The target is a Rap1a immunity protein domain-containing protein from Pseudoxanthomonas.

Target sequence: MLAAMTVVDGACALTVADYEAQRDSADPEVRIAQGIYLLGLGNGFTYANAALATGGQRPLYCAPPKLALNEDNYRRIIDEALRKAREDGRVRDEEPVELFLLIGLSRTFPCA

Starting nanobody, numbered sequentially along its chain: EVQLVESGGGLVQAGGSLRLSCVASGITIKDRGLAWYRQPPGNERDWVATIYPVLIFYADSVKGRFTVSRDNAKNTLYLQMNSLEPEDTATYYCWDDRLKIWGQGTLVTVSS

The two are predicted to dock like this:
Amino acid sequence: MLAAMTVVDGACALTVADYEAQRDSADPEVRIAQGIYLLGLGNGFTYANAALATGGQRPLYCAPPKLALNEDNYRRIIDEALRKAREDGRVRDEEPVELFLLIGLSRTFPCA
Amino acid sequence: EVQLVESGGGLVQAGGSLRLSCVASGITIKDRGLAWYRQPPGNERDWVATIYPVLIFYADSVKGRFTVSRDNAKNTLYLQMNSLEPEDTATYYCWDDRLKIWGQGTLVTVSS
Repeated sequence: MLAAMTVVDGACALTVADYEAQRDSADPEVRIAQGIYLLGLGNGFTYANAALATGGQRPLYCAPPKLALNEDNYRRIIDEALRKAREDGRVRDEEPVELFLLIGLSRTFPCA
Repeated sequence: EVQLVESGGGLVQAGGSLRLSCVASGITIKDRGLAWYRQPPGNERDWVATIYPVLIFYADSVKGRFTVSRDNAKNTLYLQMNSLEPEDTATYYCWDDRLKIWGQGTLVTVSS
């Protein structure tokens, strides 16, 4: 399912380059704002995943029900997904980091 | 056949240390979520720690004393237990949440 998604140019997305600049910023307010965005993004995926399950559809990933992920957890998941993709030579700076979070979540919490 | 086999339990004095091992066969533990649980005598199994590829979680009761790790080359999950207390006395189990399988357990007894 995830492999069939198409990234659309001009969509409101946080690029890989923007994400990394924010993560590495010396300004703590920039890092805090990014953390808030990632937490909201992760919560959005959580509720979308729950909606799939409620509708009897296969969820995109299968995290334990009581596991609460924080923004640092999401950063680690994104960073690992980017690391793996760079090993394969398949990352461009303009790609949406939101896709890499979803890929990372699917790899971290695969469904049986 | 998938098996998880725990070892390393025994009798130890309070304040001592033990390292538990869980050797997996039939699956590769790289990129998996795995956990340690423990069952004190006459009680239910309690969660201890969970490891994912880039995330590690601990129960509050063991934070700072226990360390979970994995050795992918040996297909083995470890639990390093330091500063042991009599309340840590339990049978310790390795768990794979994807397949919902338990190991046979290894008994840890902490004497005062």

Every structure and outcome here reflects how a prediction model sees the interface, and none comes from a laboratory measurement.

The first mutant has proline in place of Arg98, in the binder's CDR3, and ranks about level with the starting design. Arginine rests against target Pro110, whereas proline only grazes Pro110 and Ala112. Binder Tyr52 also loses target Pro64 and Leu67, and binder Asp31 comes near the like charge of target Glu80. The starting design remains the baseline, the design on which the next edit is made.

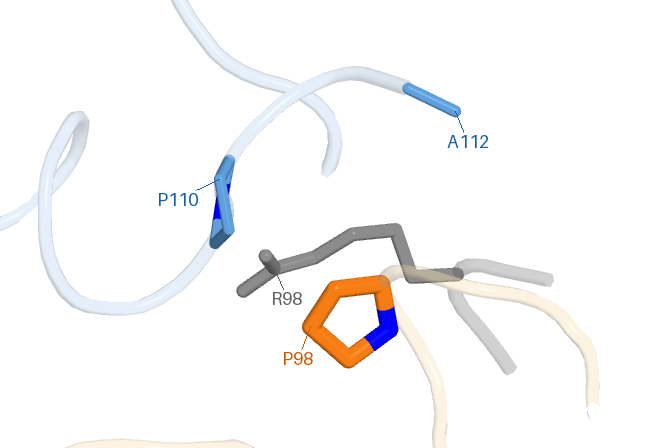
Proline in place of binder Arg98 beside target Pro110 and Ala112, with the old side chain gray, the new one orange and target residues blue. Only one of the repeated predictions is pictured each time, with dashes for its possible hydrogen bonds; only those that persist from model to model count as bonds in the text.

With leucine in place of Tyr52, in CDR2, the nanobody is predicted to bind far worse. Tyrosine lies against target Pro64, Leu67, Thr108 and Phe109, a largely nonpolar patch suited to a broad ring. The model cannot place the mutant reliably, so its contacts are unknown.

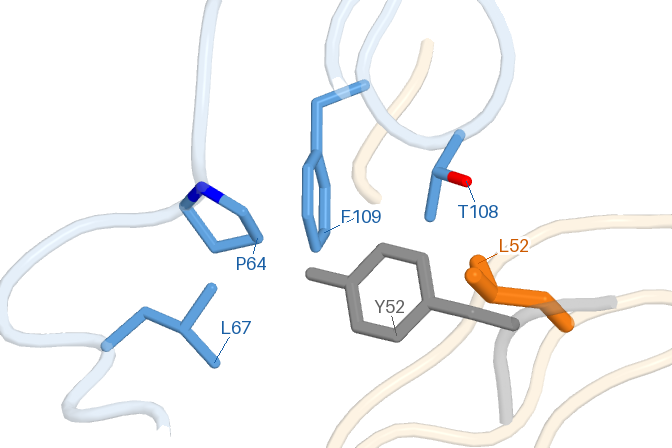
Leucine in place of binder Tyr52, with target Pro64, Leu67, Thr108 and Phe109.

Histidine in place of Tyr52 ranks far lower. Again no dependable arrangement emerges. Histidine keeps a flat ring, but it may be too small and polar for the patch that tyrosine covers.

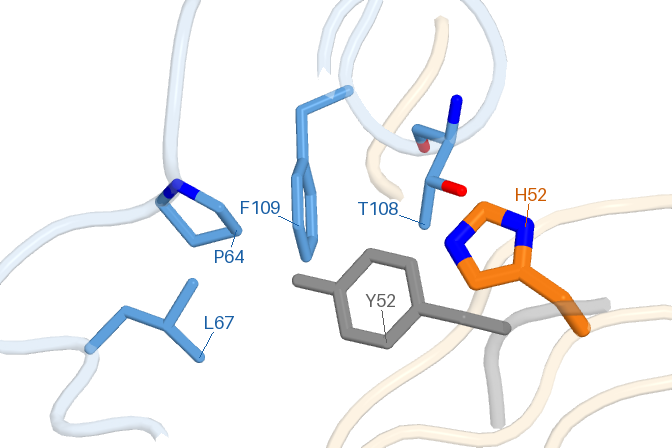
Histidine in place of binder Tyr52, with target Pro64, Leu67, Thr108 and Phe109.

Phenylalanine in place of Tyr52 makes binding less likely, by the model. The loss is smaller than with leucine or histidine, though this complex is also uncertain. Since phenylalanine lacks only the hydroxyl, both the ring and its polar tip appear to matter.

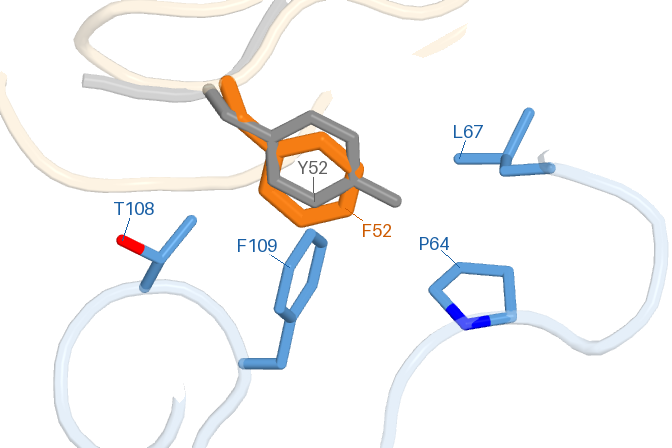
Phenylalanine in place of binder Tyr52, with target Pro64, Leu67, Thr108 and Phe109.

With isoleucine in place of Leu55, in CDR2, the modelled interaction gets weaker. Leucine sits on Asn73, Arg76 and Ile77 of a target helix, while the mutant has no trustworthy placement. The two side chains are equal in size, which suggests that the position of the branch matters.

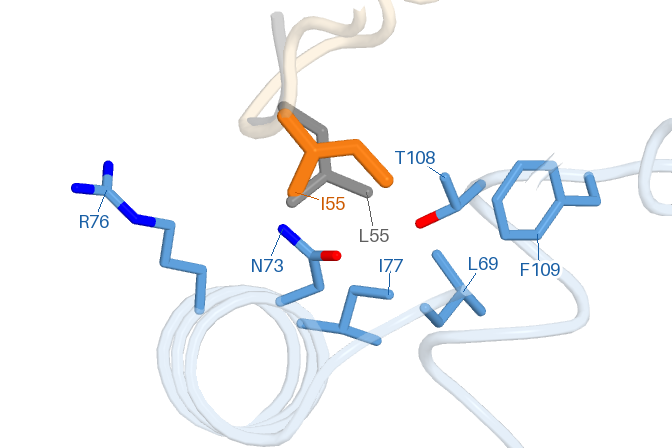
Isoleucine in place of binder Leu55, with target residues including Asn73, Arg76 and Ile77.

Glutamate in place of Asp97, in CDR3, is predicted to bind better. Aspartate scarcely reaches target Pro64, but glutamate settles against it, while binder Tyr52 gives up that contact. The charge is unchanged, so the benefit probably comes from the reach of the extra methylene group. This mutant becomes the baseline.

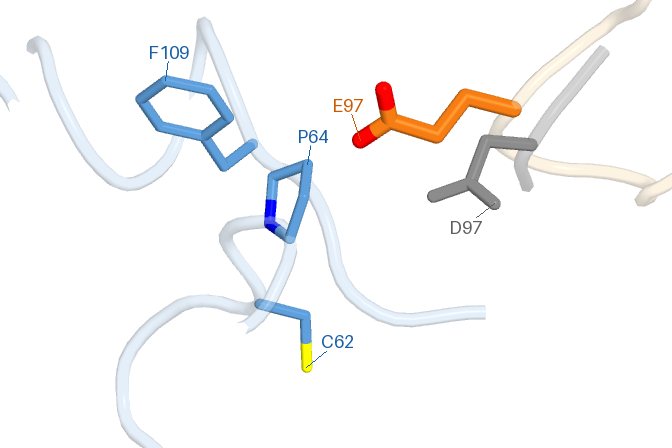
Glutamate in place of binder Asp97, with target Cys62, Pro64 and Phe109.

A mutant with methionine in place of Phe57, in CDR2, ranks far below the baseline. The ring meets target Leu67, Leu69 and Asn73 in the starting complex, and with methionine the model finds no convincing fit. A flexible chain may be a poor substitute for a rigid, flat face, even though both are hydrophobic.

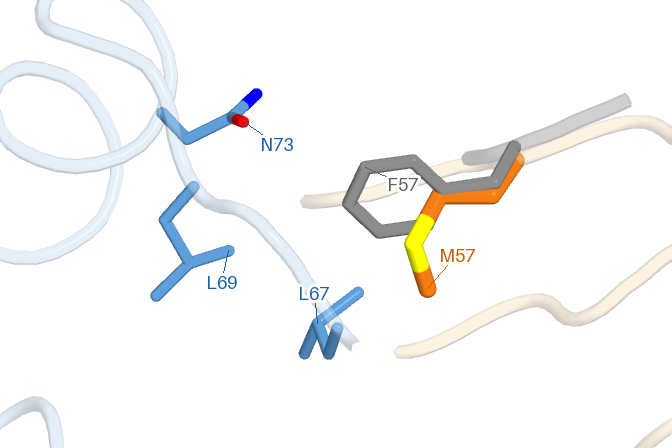
Methionine in place of binder Phe57, with target Leu67, Leu69 and Asn73.

Threonine in place of Glu97 is predicted to bind more weakly. The packing against target Pro64 disappears, and no lasting contact replaces it. Like aspartate, threonine seems too short to bridge the gap.

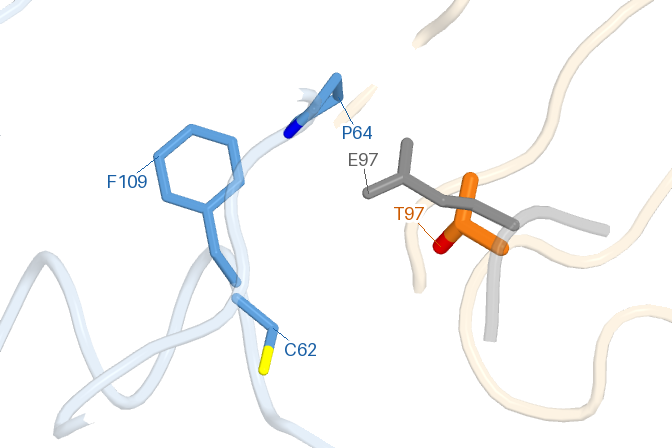
Threonine in place of binder Glu97, with target Cys62, Pro64 and Phe109.

With leucine in place of Arg98, the modelled interaction gets much stronger. In the baseline, arginine only brushes Pro110 and Ala112 at the end of the target chain, whereas leucine fits against both. Their small nonpolar side chains plausibly suit a hydrophobic partner better than a long, charged one. The baseline now carries both Glu97 and Leu98.

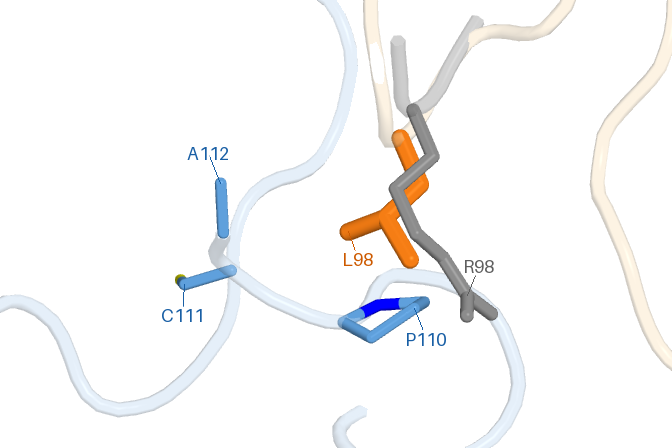
Leucine in place of binder Arg98, with target Pro110, Cys111 and Ala112.

On this baseline, phenylalanine in place of Tyr52 ranks lower. Tyrosine here lies against target Thr108 and Phe109, and phenylalanine keeps both while adding Pro64 and Leu67. Binder Trp47 and Phe57 also gain target Leu67 and Leu69, respectively. However, binder Asp31, in CDR1, loses its salt bridge to target Lys84, and binder Glu97 leaves Pro64. These losses may outweigh the added packing.

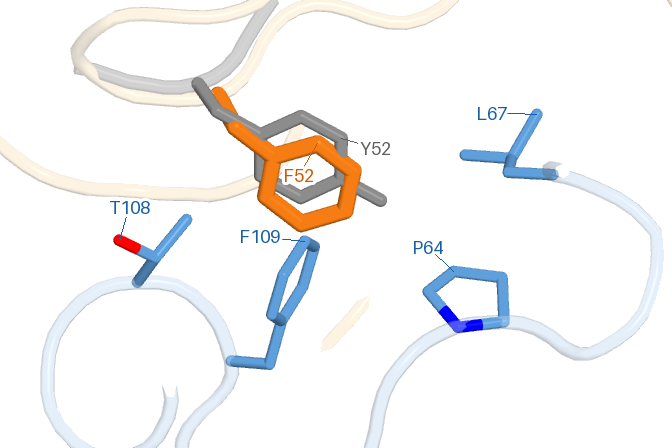
Phenylalanine in place of binder Tyr52, with target Pro64, Leu67, Thr108 and Phe109.

Isoleucine in place of Phe57 leaves the nanobody far less likely to bind, by the model. The baseline's ring spans target Leu67 and Asn73, but isoleucine reaches only Leu67, and the salt bridge from binder Asp31 to target Lys84 breaks. Together with the methionine mutant, this suggests a need for the ring's breadth.

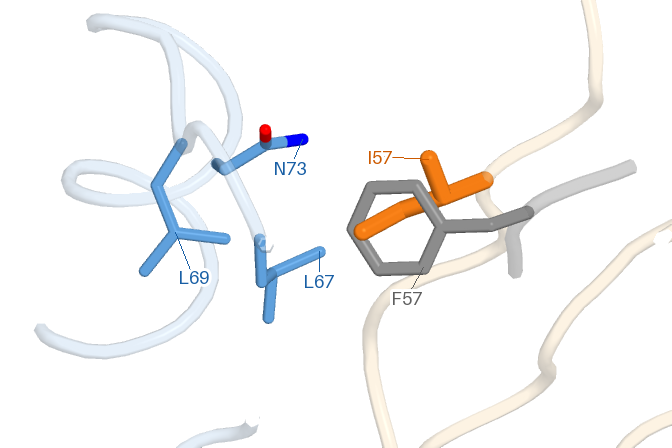
Isoleucine in place of binder Phe57, with target Leu67, Leu69 and Asn73.

Serine in place of Glu97 is predicted to bind much more weakly. Where glutamate leans on target Pro64, serine holds no consistent contact with the target. This agrees with the aspartate and threonine results in pointing to side-chain length.

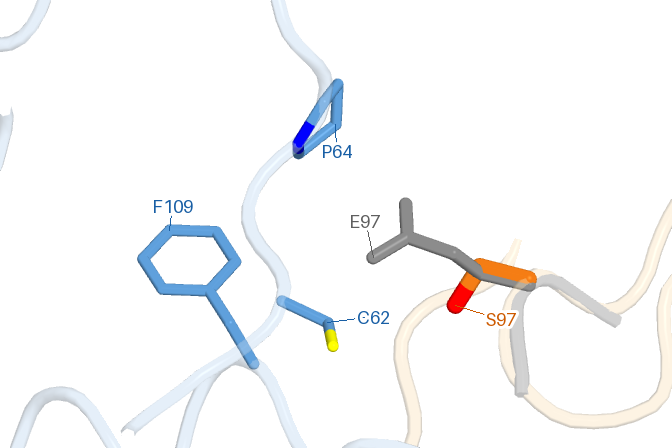
Serine in place of binder Glu97, with target Cys62, Pro64 and Phe109.

With phenylalanine in place of Leu55, the design ranks far lower. The ring keeps target Asn73 and Ile77 and adds Leu69 and Phe109, but no longer lies against Arg76, which gains a backbone hydrogen bond with binder Val54. These contacts do not explain so large a drop, though the ring may be too bulky to sit comfortably on the helix.

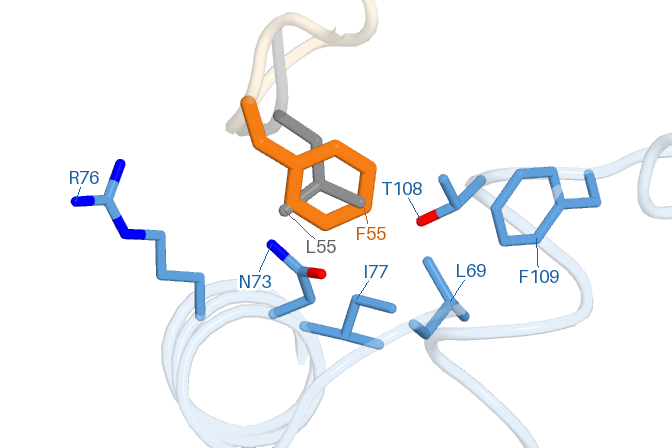
Phenylalanine in place of binder Leu55, with target residues including Leu69, Asn73, Arg76, Ile77 and Phe109.

Threonine in place of Leu98 weakens the modelled interaction. It retains target Ala112 but loses Pro110. Being smaller and more polar than leucine, it probably covers less of this nonpolar spot.

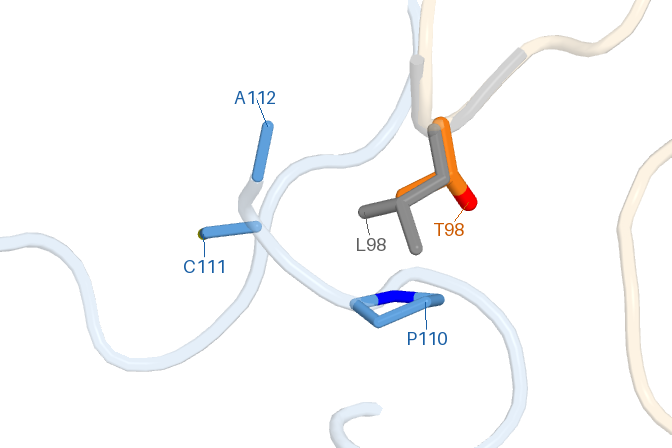
Threonine in place of binder Leu98, with target Pro110, Cys111 and Ala112.

Isoleucine in place of Leu55, now alongside Glu97 and Leu98, is predicted to bind worse. It still meets target Asn73 and Arg76 but misses Ile77, leucine's hydrophobic partner on the helix. Branching closer to the backbone seems to put its bulk in a less useful place.

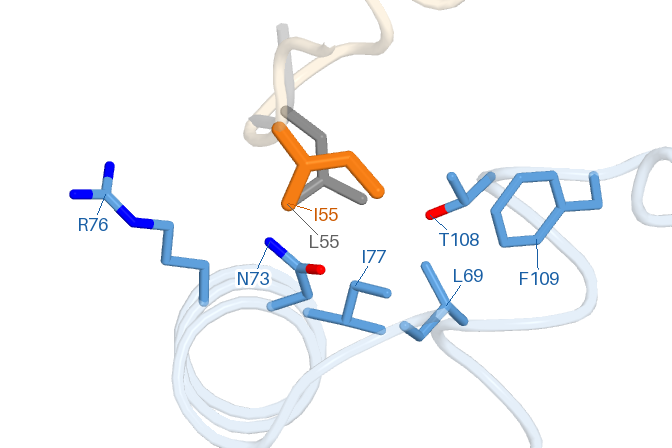
Isoleucine in place of binder Leu55, with target residues including Asn73, Arg76 and Ile77.

A mutant with glutamine in place of Tyr52 ranks lower. Glutamine keeps the contacts with target Thr108 and Phe109, but the nanobody shifts. In its framework, Tyr37 now rests on target Pro65 and hydrogen bonds to that residue's backbone, while Glu44 forms a salt bridge with target Lys66. Meanwhile, binder Asp31, Val54 and Leu55 lose target Lys84, Arg76 and Asn73, respectively. Tyrosine may therefore help set the orientation of the whole binder.

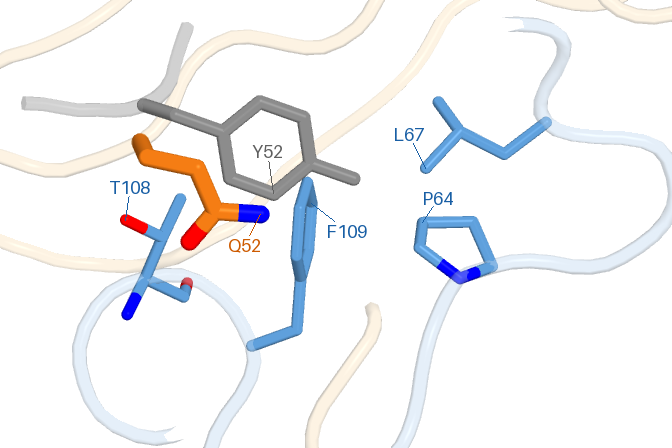
Glutamine in place of binder Tyr52, with target Pro64, Leu67, Thr108 and Phe109.

With aspartate in place of Leu55, predicted binding is far weaker. Aspartate stays against target Asn73, hydrogen bonds to it and forms a salt bridge with Arg76, while binder Trp47 and Phe57 gain target Lys66 and Leu69, respectively. Yet position 55 loses target Ile77. The new polar bonds probably cannot repay the lost hydrophobic packing and the cost of stripping water from a charge.

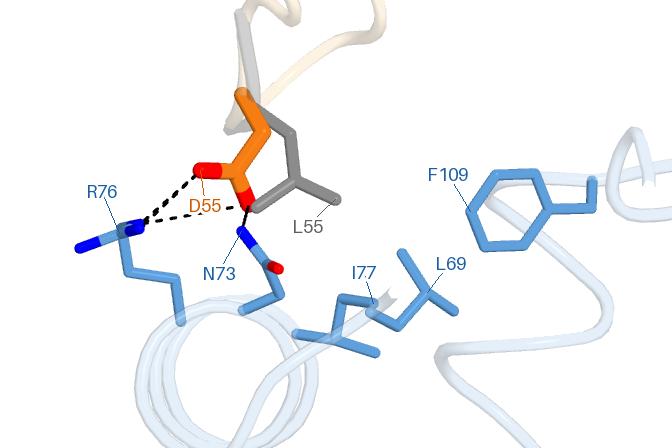
Aspartate in place of binder Leu55, with target Leu69, Asn73, Arg76, Ile77 and Phe109.

The best design overall has glutamate in place of Asp97 and leucine in place of Arg98. It is predicted to bind far better than the starting nanobody, and its interface is modelled with confidence.

Final sequence: EVQLVESGGGLVQAGGSLRLSCVASGITIKDRGLAWYRQPPGNERDWVATIYPVLIFYADSVKGRFTVSRDNAKNTLYLQMNSLEPEDTATYYCWDELLKIWGQGTLVTVSS

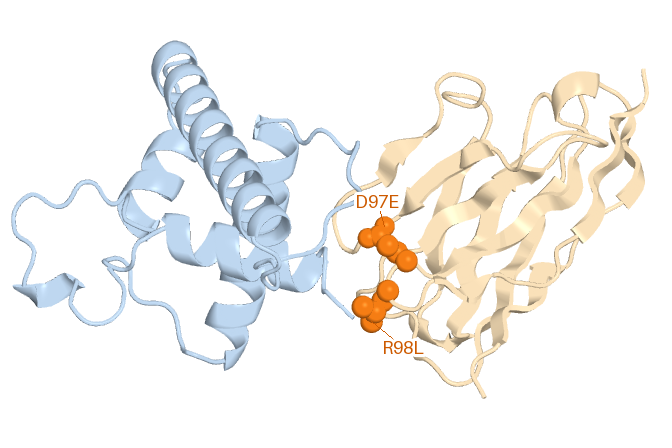
The final complex, with the target pale blue, the binder pale orange and the edited binder side chains Glu97 and Leu98 as orange spheres.

Against this target, the predictions favor keeping the CDR2 side chains that carry the interface. Binder Tyr52 supplies a hydroxyl-bearing ring against target Thr108 and Phe109, and binder Phe57 lays a flat face across target Leu67 and Asn73. Binder Leu55 offers a medium-sized hydrophobic shape to target Asn73, Arg76 and Ile77. Binder Val54 rests on target Arg76, Ile77 and Glu80, and binder Asp31 pairs with target Lys84, although no edit tests either position.

In CDR3, the model prefers glutamate at position 97, long enough to reach target Pro64, and a nonpolar leucine at 98 to cover target Pro110 and Ala112. It disfavors short side chains at 97, smaller or hydroxyl-free substitutes at 52, loss of the ring at 57, and a charge, a bulky ring or an earlier branch at 55. Extra contacts alone are a poor guide, since several mutants gain them and still rank lower.